# Editing a minibinder against a rust fungus RNase H-like domain

The starting design is a 91-residue minibinder that lays its third strand alongside a strand of its target, a reverse transcriptase RNase H-like domain-containing protein from Austropuccinia psidii MF-1. Every structure and change in binding described here is computed, not measured.

Target sequence: MPDFKLPFKLYIDSTGDGVGAALHQVQIINDKPVEGPICFISRQIKPTEARYGASQMECLCLVWDLEELNYLLEGCAFEVITDCTTVESLLNMKTPNRHILRWQIAIQEYRGNMSIVHKNGNIHKKCRWNEHIDITK

Starting design: MEFLSKEDMKEAKEILEKYKDSKKGTATIVKFPASGSDPKNVIIPAYLNGKDDDEIIIMKINPEFLDIEEVIKYLIKQAKKKGYKVEFEEL

Modelled complex:
């Protein structure tokens, strides 16, 4: 069972085909940190989202992941682990357009408990959506 | 670390294929046990059949950490907030 007093790690990742996250928690076992998986969530991107650049796609990913996992993360401390170096600057932009502003508003409830940490992409390699699922063709 | 195996993805795709002809405005949420080497995990694919586009969501849950019934209630609530009529099936 997760201990909601212990920090979560939210590994986010986006591709041209999908967005998703792996939610982990670090627990202390025998005085050592042990990181364990809690859940994985992913969705395909929509056709209207396919035109976003990499930074915008990662912002979309973070917002969606937080919305889908809100019941687990609300009021909890967590790190967002991303390989995108510009996502934080977009979320802190002073003159955002309507899309970025909407994302900034969506994450406001988490800012007191969320930190964004940049890691090399090789760390994320197993949480990606690797194939477009086309069930409408 | 790989949370969603190729086998889990294949089963999720096969299950969701059954619902490609669902009515517009319906979200179908399915629960099934993960295949492969660890059958304790639960896979929850969802197909949200919208009017202009559709949405395919896949969640894999470790029941040692999360109450499956609470997760499903939350997913149903989220789909209803998006305006879908929700159908739930357990395999």
């Amino acid at each position: 069972m997760p201990d909601f007093k212990l920090p979560f790690k939210l590994y986010i990742d986006s591709t041209g085909d999908g967005v998703g996250a792996a939610l982990h928690q670090v627990q202390i076992i025998n005085d050592k940190p042990v990181e364990g998986p809690i859940c994985f969530i992913s969705r395909q991107i929509k056709p209207t989202e396919a035109r976003y650049g990499a930074s915008q796609m990662e912002c979309l990913c973070l917002v969606w992941d937080l919305e889908e996992l809100n019941y687990l993360l609300e009021g909890c401390a967590f790190e967002v682990i991303t390989d995108c170096t510009t996502v934080e600057s977009l979320l802190n932009m002073k003159t955002p357009n309507r899309h970025i502003l909407r994302w900034q508003i969506a994450i406001q409830e988490y800012r007191g408990n969320m930190s964004i940490v940049h890691k090399n992409g090789n760390i994320h390699k197993k949480c990606r959506w690797n194939e477009h699922i086309d069930i409408t063709k | 670390m790989e949370f969603l195996s190729k086998e889990d993805m294949k089963e999720a795709k096969e299950i969701l294929e059954k619902y490609k002809d669902s009515k517009k405005g319906t979200a179908t949420i399915v629960k099934f046990p993960a295949s492969g080497s660890d059958p304790k995990n639960v896979i929850i694919p969802a197909y949200l059949n919208g009017k202009d586009d559709d949405e395919i969501i896949i969640m894999k849950i470790n029941p040692e950490f999360l109450d499956i019934e609470e997760v499903i209630k939350y997913l149903i609530k989220q789909a209803k907030k998006k305006g879908y009529k929700v159908e739930f099936e357990e395999l």

Binder Ile56, Ile58, Lys60 and Asn62 form backbone hydrogen bonds with target Gln44, Ser42, Phe40 and Ile38, respectively. The following loop covers target Ile38 and Leu72, and the second helix faces target Glu68 and Tyr71. Near the binder's N terminus, Phe3 and Leu4 rest against target Phe40. All edits are to the binder.

## Trial 1: phenylalanine 65 to leucine, alanine 79 to arginine

This pair is predicted to boost binding greatly. In the second helix, Ala79 has no stable contact, whereas the long, positive arginine forms a salt bridge with target Glu68. The smaller Leu65 gives up the ring's packing against target Pro2, Gln27 and Ile38 for glancing contact. The bridge is the likelier benefit, though it is not tested alone. Both edits pass into the current lead.

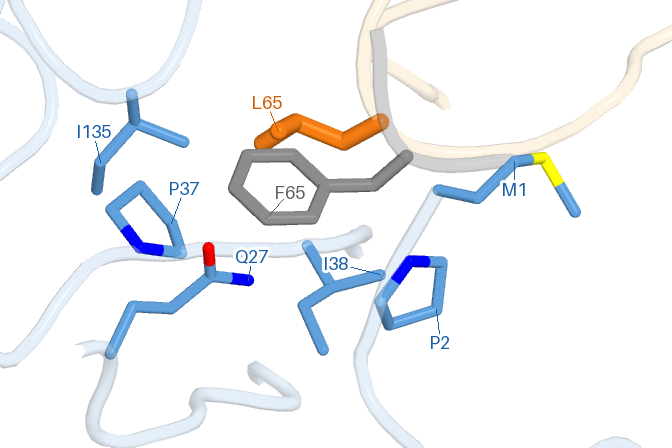
Phenylalanine 65 (gray) to leucine (orange), with target Pro2, Gln27 and Ile38 in blue. Dashes in these pictures mark polar contacts in a single prediction; the discussion ignores those that don't recur across predictions.

## Trial 2: asparagine 49 to proline, leucine 66 to isoleucine, arginine 79 to alanine

Predicted affinity decreases sharply, and the current lead stays. Alanine removes the bridge to target Glu68. In the loop, Ile66 keeps target Ile38, Cys39 and Leu72 but loses Pro2. Position 49 holds no contact either way, although proline, lacking a backbone hydrogen donor, may disturb the binder's second strand.

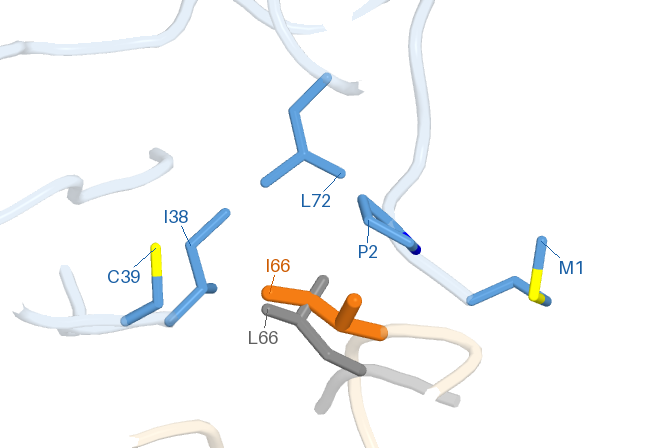
Leucine 66 to isoleucine, beside target Pro2, Ile38, Cys39 and Leu72.

## Trial 3: isoleucine 57 to valine, glutamate 64 to isoleucine, arginine 79 to histidine

The variant comes out behind the current lead in the prediction. Val57 still meets target Trp64, but Ile64 loses a backbone hydrogen bond to target Met1. His79, shorter and mostly neutral, no longer engages target Glu68. Binder Lys82 takes over that salt bridge, apparently without offsetting the losses.

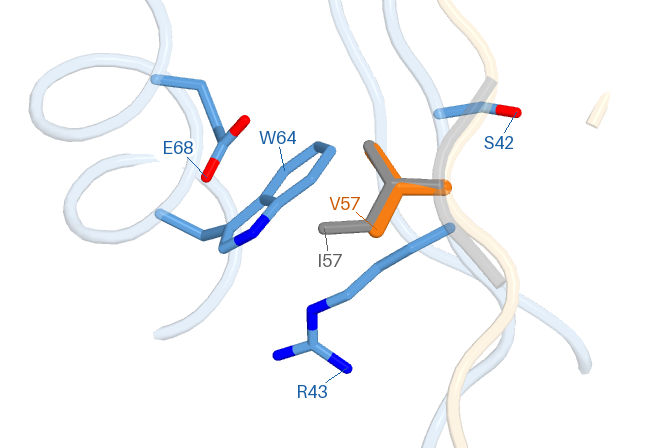
Isoleucine 57 to valine, near target Arg43 and Trp64.

## Trial 4: methionine 59 to valine, leucine 75 to glutamine, arginine 79 to asparagine

These edits are predicted to diminish binding and are dropped. On the pairing strand, Met59 spans target Cys39 and Ile41, while the shorter valine reaches only Ile41. In the helix, both Leu75's light contact and Arg79's bridge with target Glu68 disappear. Either region could account for the decline.

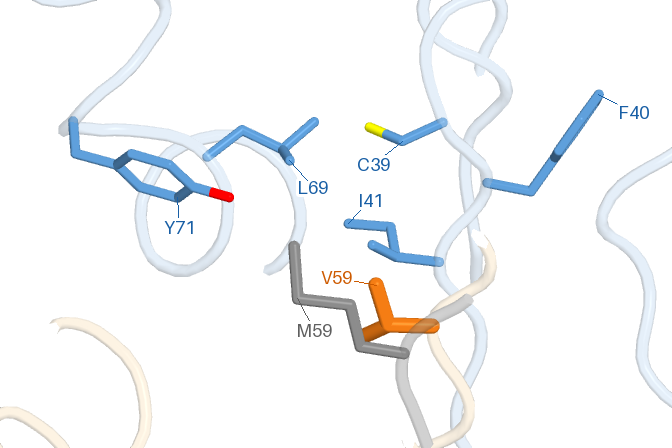
Methionine 59 to valine, with target Cys39 and Ile41.

## Trial 5: methionine 1 to glutamine, aspartate 67 to valine

The pair falls far behind in the prediction. In the current lead, binder Met1 grazes target Lys125 and binder Asp67 lies against target Met1. The variant cannot be placed reliably, so its contacts are unknown, and those modest loop interactions do not explain so large a loss.

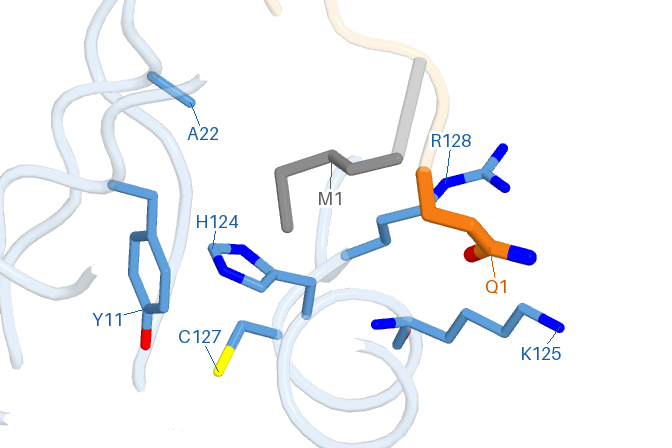
Methionine 1 to glutamine, with the variant overlaid on the earlier pose near target Tyr11 and Lys125.

## Trial 6: methionine 59 to phenylalanine, glutamate 64 to asparagine

Predicted affinity decreases, so neither edit is kept. Phe59 retains target Ile41 and trades Cys39 for Leu69, while Asn64 loses the backbone bond to target Met1. A rigid, nonpolar ring may fit less comfortably than flexible methionine, but the loop edit could equally be responsible.

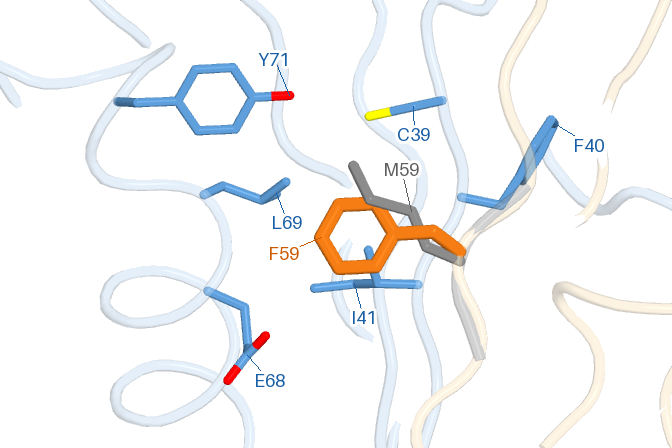
Methionine 59 to phenylalanine, among target Cys39, Ile41 and Leu69.

## Trial 7: glutamate 2 to isoleucine, phenylalanine 3 to valine, arginine 79 to histidine

Binding is predicted to diminish greatly, and the current lead stands. Val3 loses the ring's contact with target Phe40, although Ile2 settles onto that residue and target Pro37. His79 again gives up the bridge to target Glu68, and binder Glu55 parts from target Lys46. Losses in several places probably add up.

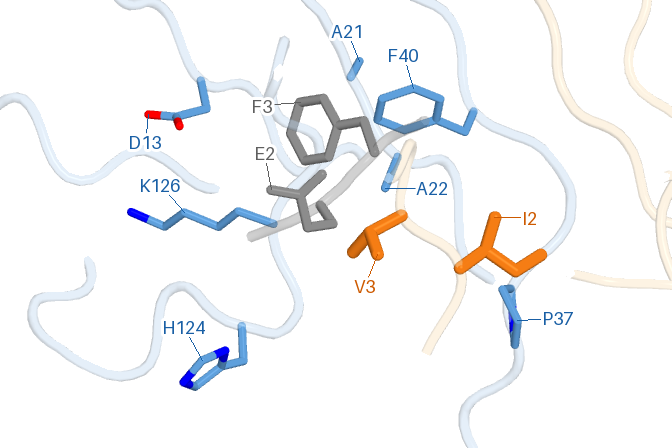
Phenylalanine 3 to valine and glutamate 2 to isoleucine, near target Pro37, Phe40 and Lys126.

## Trial 8: leucine 4 to isoleucine, isoleucine 57 to threonine, glutamate 64 to tryptophan

The variant comes out about level in the prediction and is not adopted. Ile4 keeps target Phe40 and adds Ile41; Thr57 keeps target Trp64 and adds Arg43. Both retain a branched shape, which may explain the tolerance. The binder's new tryptophan only skims target Met1 and Ile135, and the backbone bond to Met1 goes, suggesting it is dispensable.

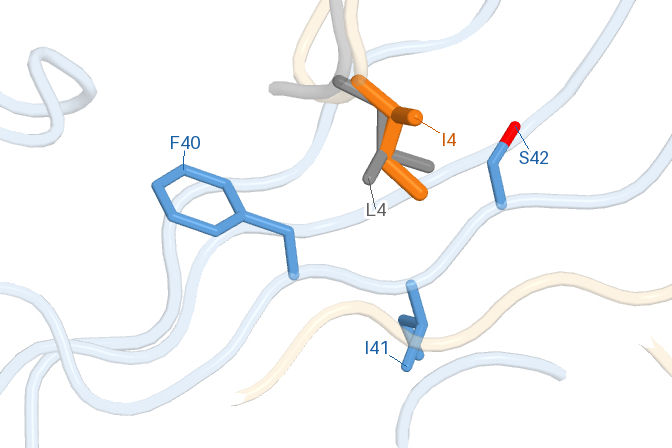
Leucine 4 to isoleucine, alongside target Phe40, Ile41 and Ser42.

## Trial 9: glutamate 55 to glutamine, lysine 60 to tyrosine, tyrosine 74 to leucine

Together these decrease predicted affinity and are set aside. Neutral Gln55 loses the salt bridge to target Lys46 and lies against Arg43 instead. Tyr60 preserves the backbone bond and packing with target Phe40, and Leu74 still meets target Tyr71. The binder also shifts, so the missing charge is only one possible cause.

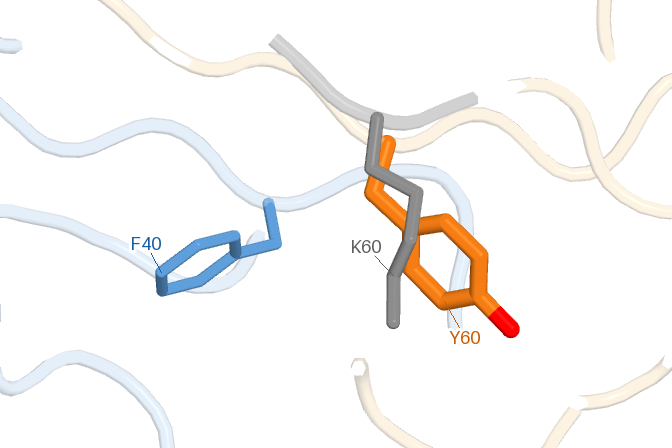
Lysine 60 to tyrosine, next to target Phe40.

## Trial 10: leucine 65 to lysine, tyrosine 74 to phenylalanine

Predicted affinity is essentially unchanged, as is the current lead. Lys65 replaces leucine's loose contacts with a hydrogen bond to target Gln27 and packing against Ile38, while binder Leu4 leaves target Phe40. Phe74 stays against target Tyr71, suggesting that this contact does not need the binder's hydroxyl.

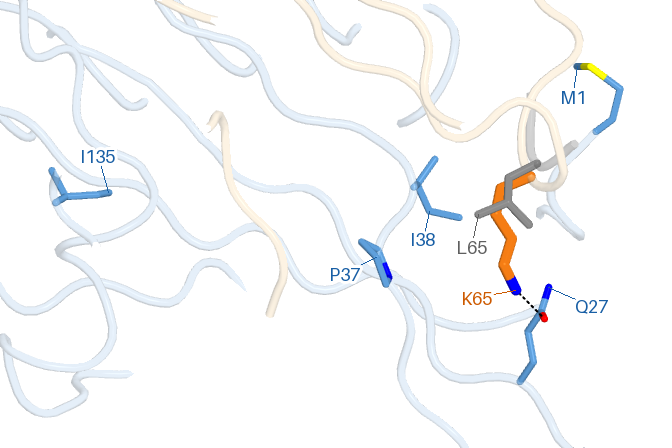
Leucine 65 to lysine, with target Gln27 and Ile38.

## Trial 11: phenylalanine 3 to isoleucine, tyrosine 74 to methionine

The prediction is roughly a tie, and neither edit carries forward. Ile3 holds target Phe40 and adds Cys127, while Met74 takes tyrosine's place against target Tyr71. In this pose, sizeable nonpolar side chains seem able to stand in for both rings.

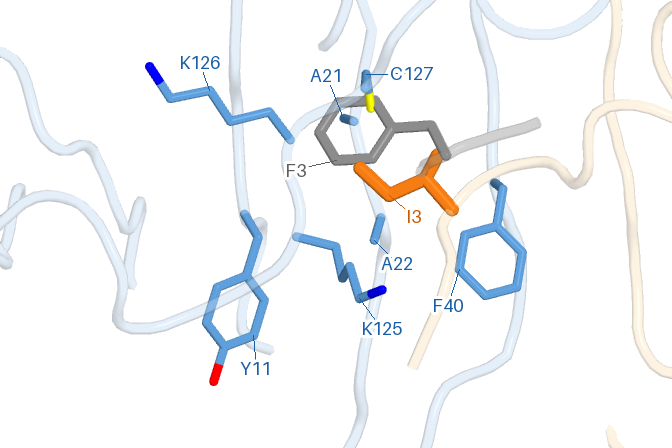
Phenylalanine 3 to isoleucine, near target Phe40 and Cys127.

## Trial 12: lysine 6 to glutamate, aspartate 54 to isoleucine

This pair comes out ahead in the prediction and becomes the current lead. Neither position, in the first helix and third strand respectively, has a lasting target contact before or after, so the effect is presumably indirect. Elsewhere, binder Met1, Met9 and Asp53 gain contact with target Pro37, Ile133 and Lys46, respectively. Isoleucine favors strands more than aspartate does and may steady the pairing edge.

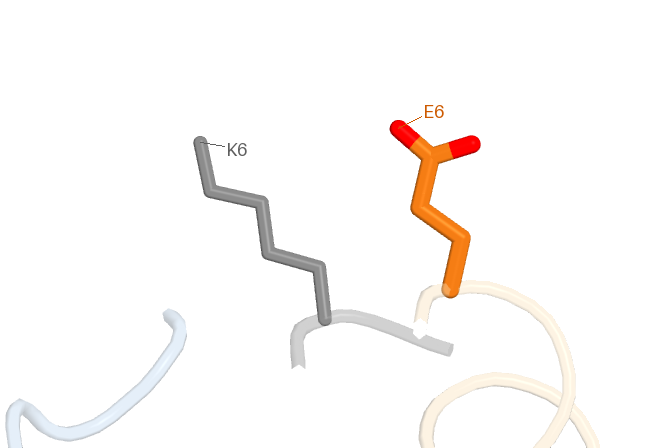
Lysine 6 to glutamate, with the old binder overlaid on the new pose and no target residue close enough to draw.

## Trial 13: phenylalanine 3 to aspartate, leucine 65 to phenylalanine

Predicted binding hardly moves, and the current lead remains. Asp3 keeps target Phe40 but exchanges Ser42 and Cys127 for Lys126, whose positive charge may suit it. Phe65 regains target Gln27 and Ile38 while losing a backbone bond to target Met1. Unless the edits offset each other, this reversal suggests that leucine contributes little to the gain in trial 1.

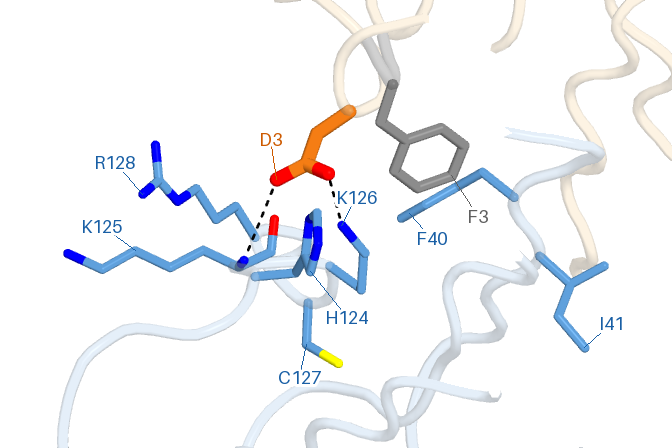
Phenylalanine 3 to aspartate, beside target Phe40, Lys126 and Cys127.

## Trial 14: leucine 16 to alanine, leucine 66 to phenylalanine

A large decrease in predicted affinity rules this pair out. Phe66 keeps target Ile38 and Leu72 but loses Pro2 and Cys39, and Ala16 loses faint contacts with target Ile133 and Ile135. The binder moves, breaking the backbone bond between its Ile56 and target Gln44. The ring may be too bulky for this patch, or alanine may loosen the first helix's packing within the binder.

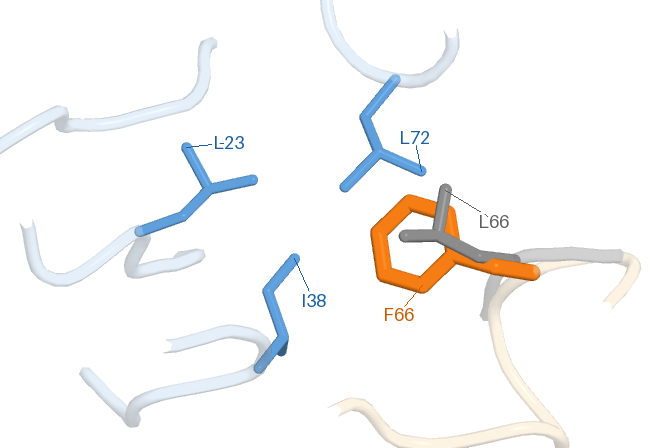
Leucine 66 to phenylalanine, with the old binder overlaid on the new pose near target Ile38 and Leu72.

## Trial 15: methionine 1 to proline, methionine 9 to lysine, methionine 59 to histidine

Predicted affinity increases, and all three edits join the current lead. His59 keeps target Ile41, releases Cys39 and hydrogen bonds to Glu68; a polar ring plausibly suits this boundary between nonpolar and acidic surface. Pro1 leaves target Pro37, Cys39 and Phe40 for Tyr11, and binder Phe3 relocates to target Tyr11, Ile12 and Asp13. Lys9 trades target Asn130 and Ile133 for Trp129. The credit cannot be assigned to one edit.

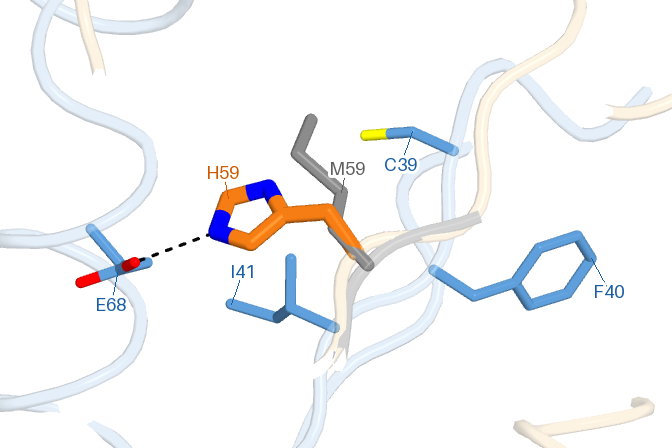
Methionine 59 to histidine, with target Cys39, Ile41 and Glu68.

## Trial 16: histidine 59 to phenylalanine, tyrosine 74 to histidine

The variant lands far behind in the prediction and is discarded. Phe59 still meets target Ile41, but its ring cannot hydrogen bond to Glu68. His74 remains against target Tyr71 yet loses tyrosine's bond to the backbone of target Glu67. With much of the packing preserved, the missing polar contacts are a reasonable explanation.

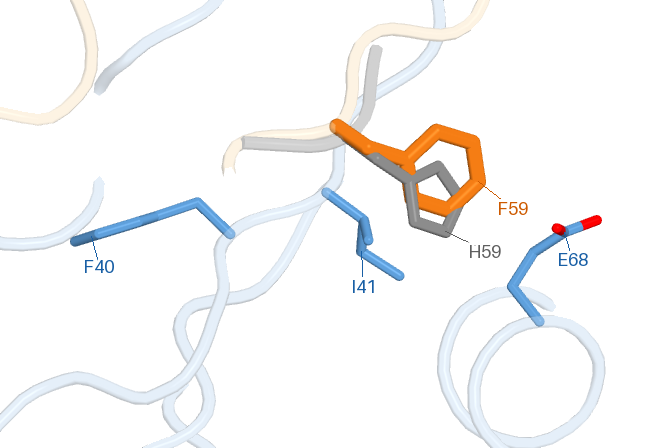
Histidine 59 to phenylalanine, near target Ile41 and Glu68.

## The final design and what the target wants

The best design is that of trial 15, far ahead of the start in predicted binding and with a confidently modelled interface. Its edits give Pro1, Glu6, Lys9, Ile54, His59, Leu65 and Arg79.

Final design: PEFLSEEDKKEAKEILEKYKDSKKGTATIVKFPASGSDPKNVIIPAYLNGKDDIEIIIHKINPELLDIEEVIKYLIKQRKKKGYKVEFEEL

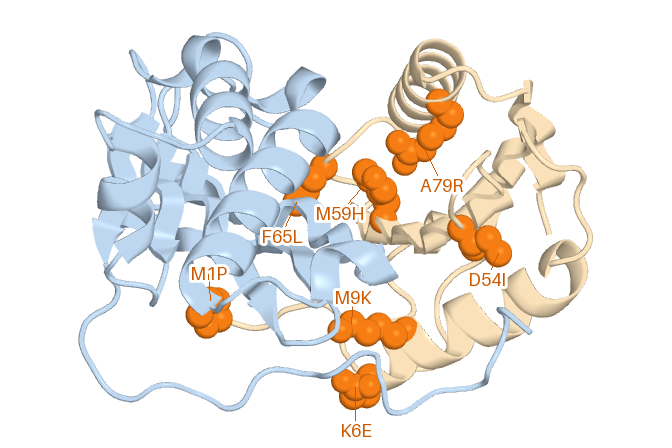
The final complex, with the target pale blue, the binder pale orange and changed side chains as orange spheres.

The predictions favor intact backbone pairing from binder Ile56, Ile58 and Lys60 to target Gln44, Ser42 and Phe40, with nonpolar support around it. That means branched side chains at binder 56 and 58 for target Trp129 and at 57 for target Trp64, and leucine at 66 for target Ile38, Cys39 and Leu72.

They also favor polar partners for target Glu68: a long, positive side chain at binder 79 and a hydrogen-bonding ring at 59. Every variant lacking Arg79 ranks below the current lead it is compared with, though other edits always accompany the difference. Binder 74 appears to need a sizeable side chain against target Tyr71, with tyrosine also able to bond to the target backbone. Binder positions 3 and 65 look more forgiving.

The predictions argue against short, neutral residues at binder 79, valine or phenylalanine at 59, and replacing Leu66 with isoleucine or phenylalanine. Each caution is inferred from combined edits.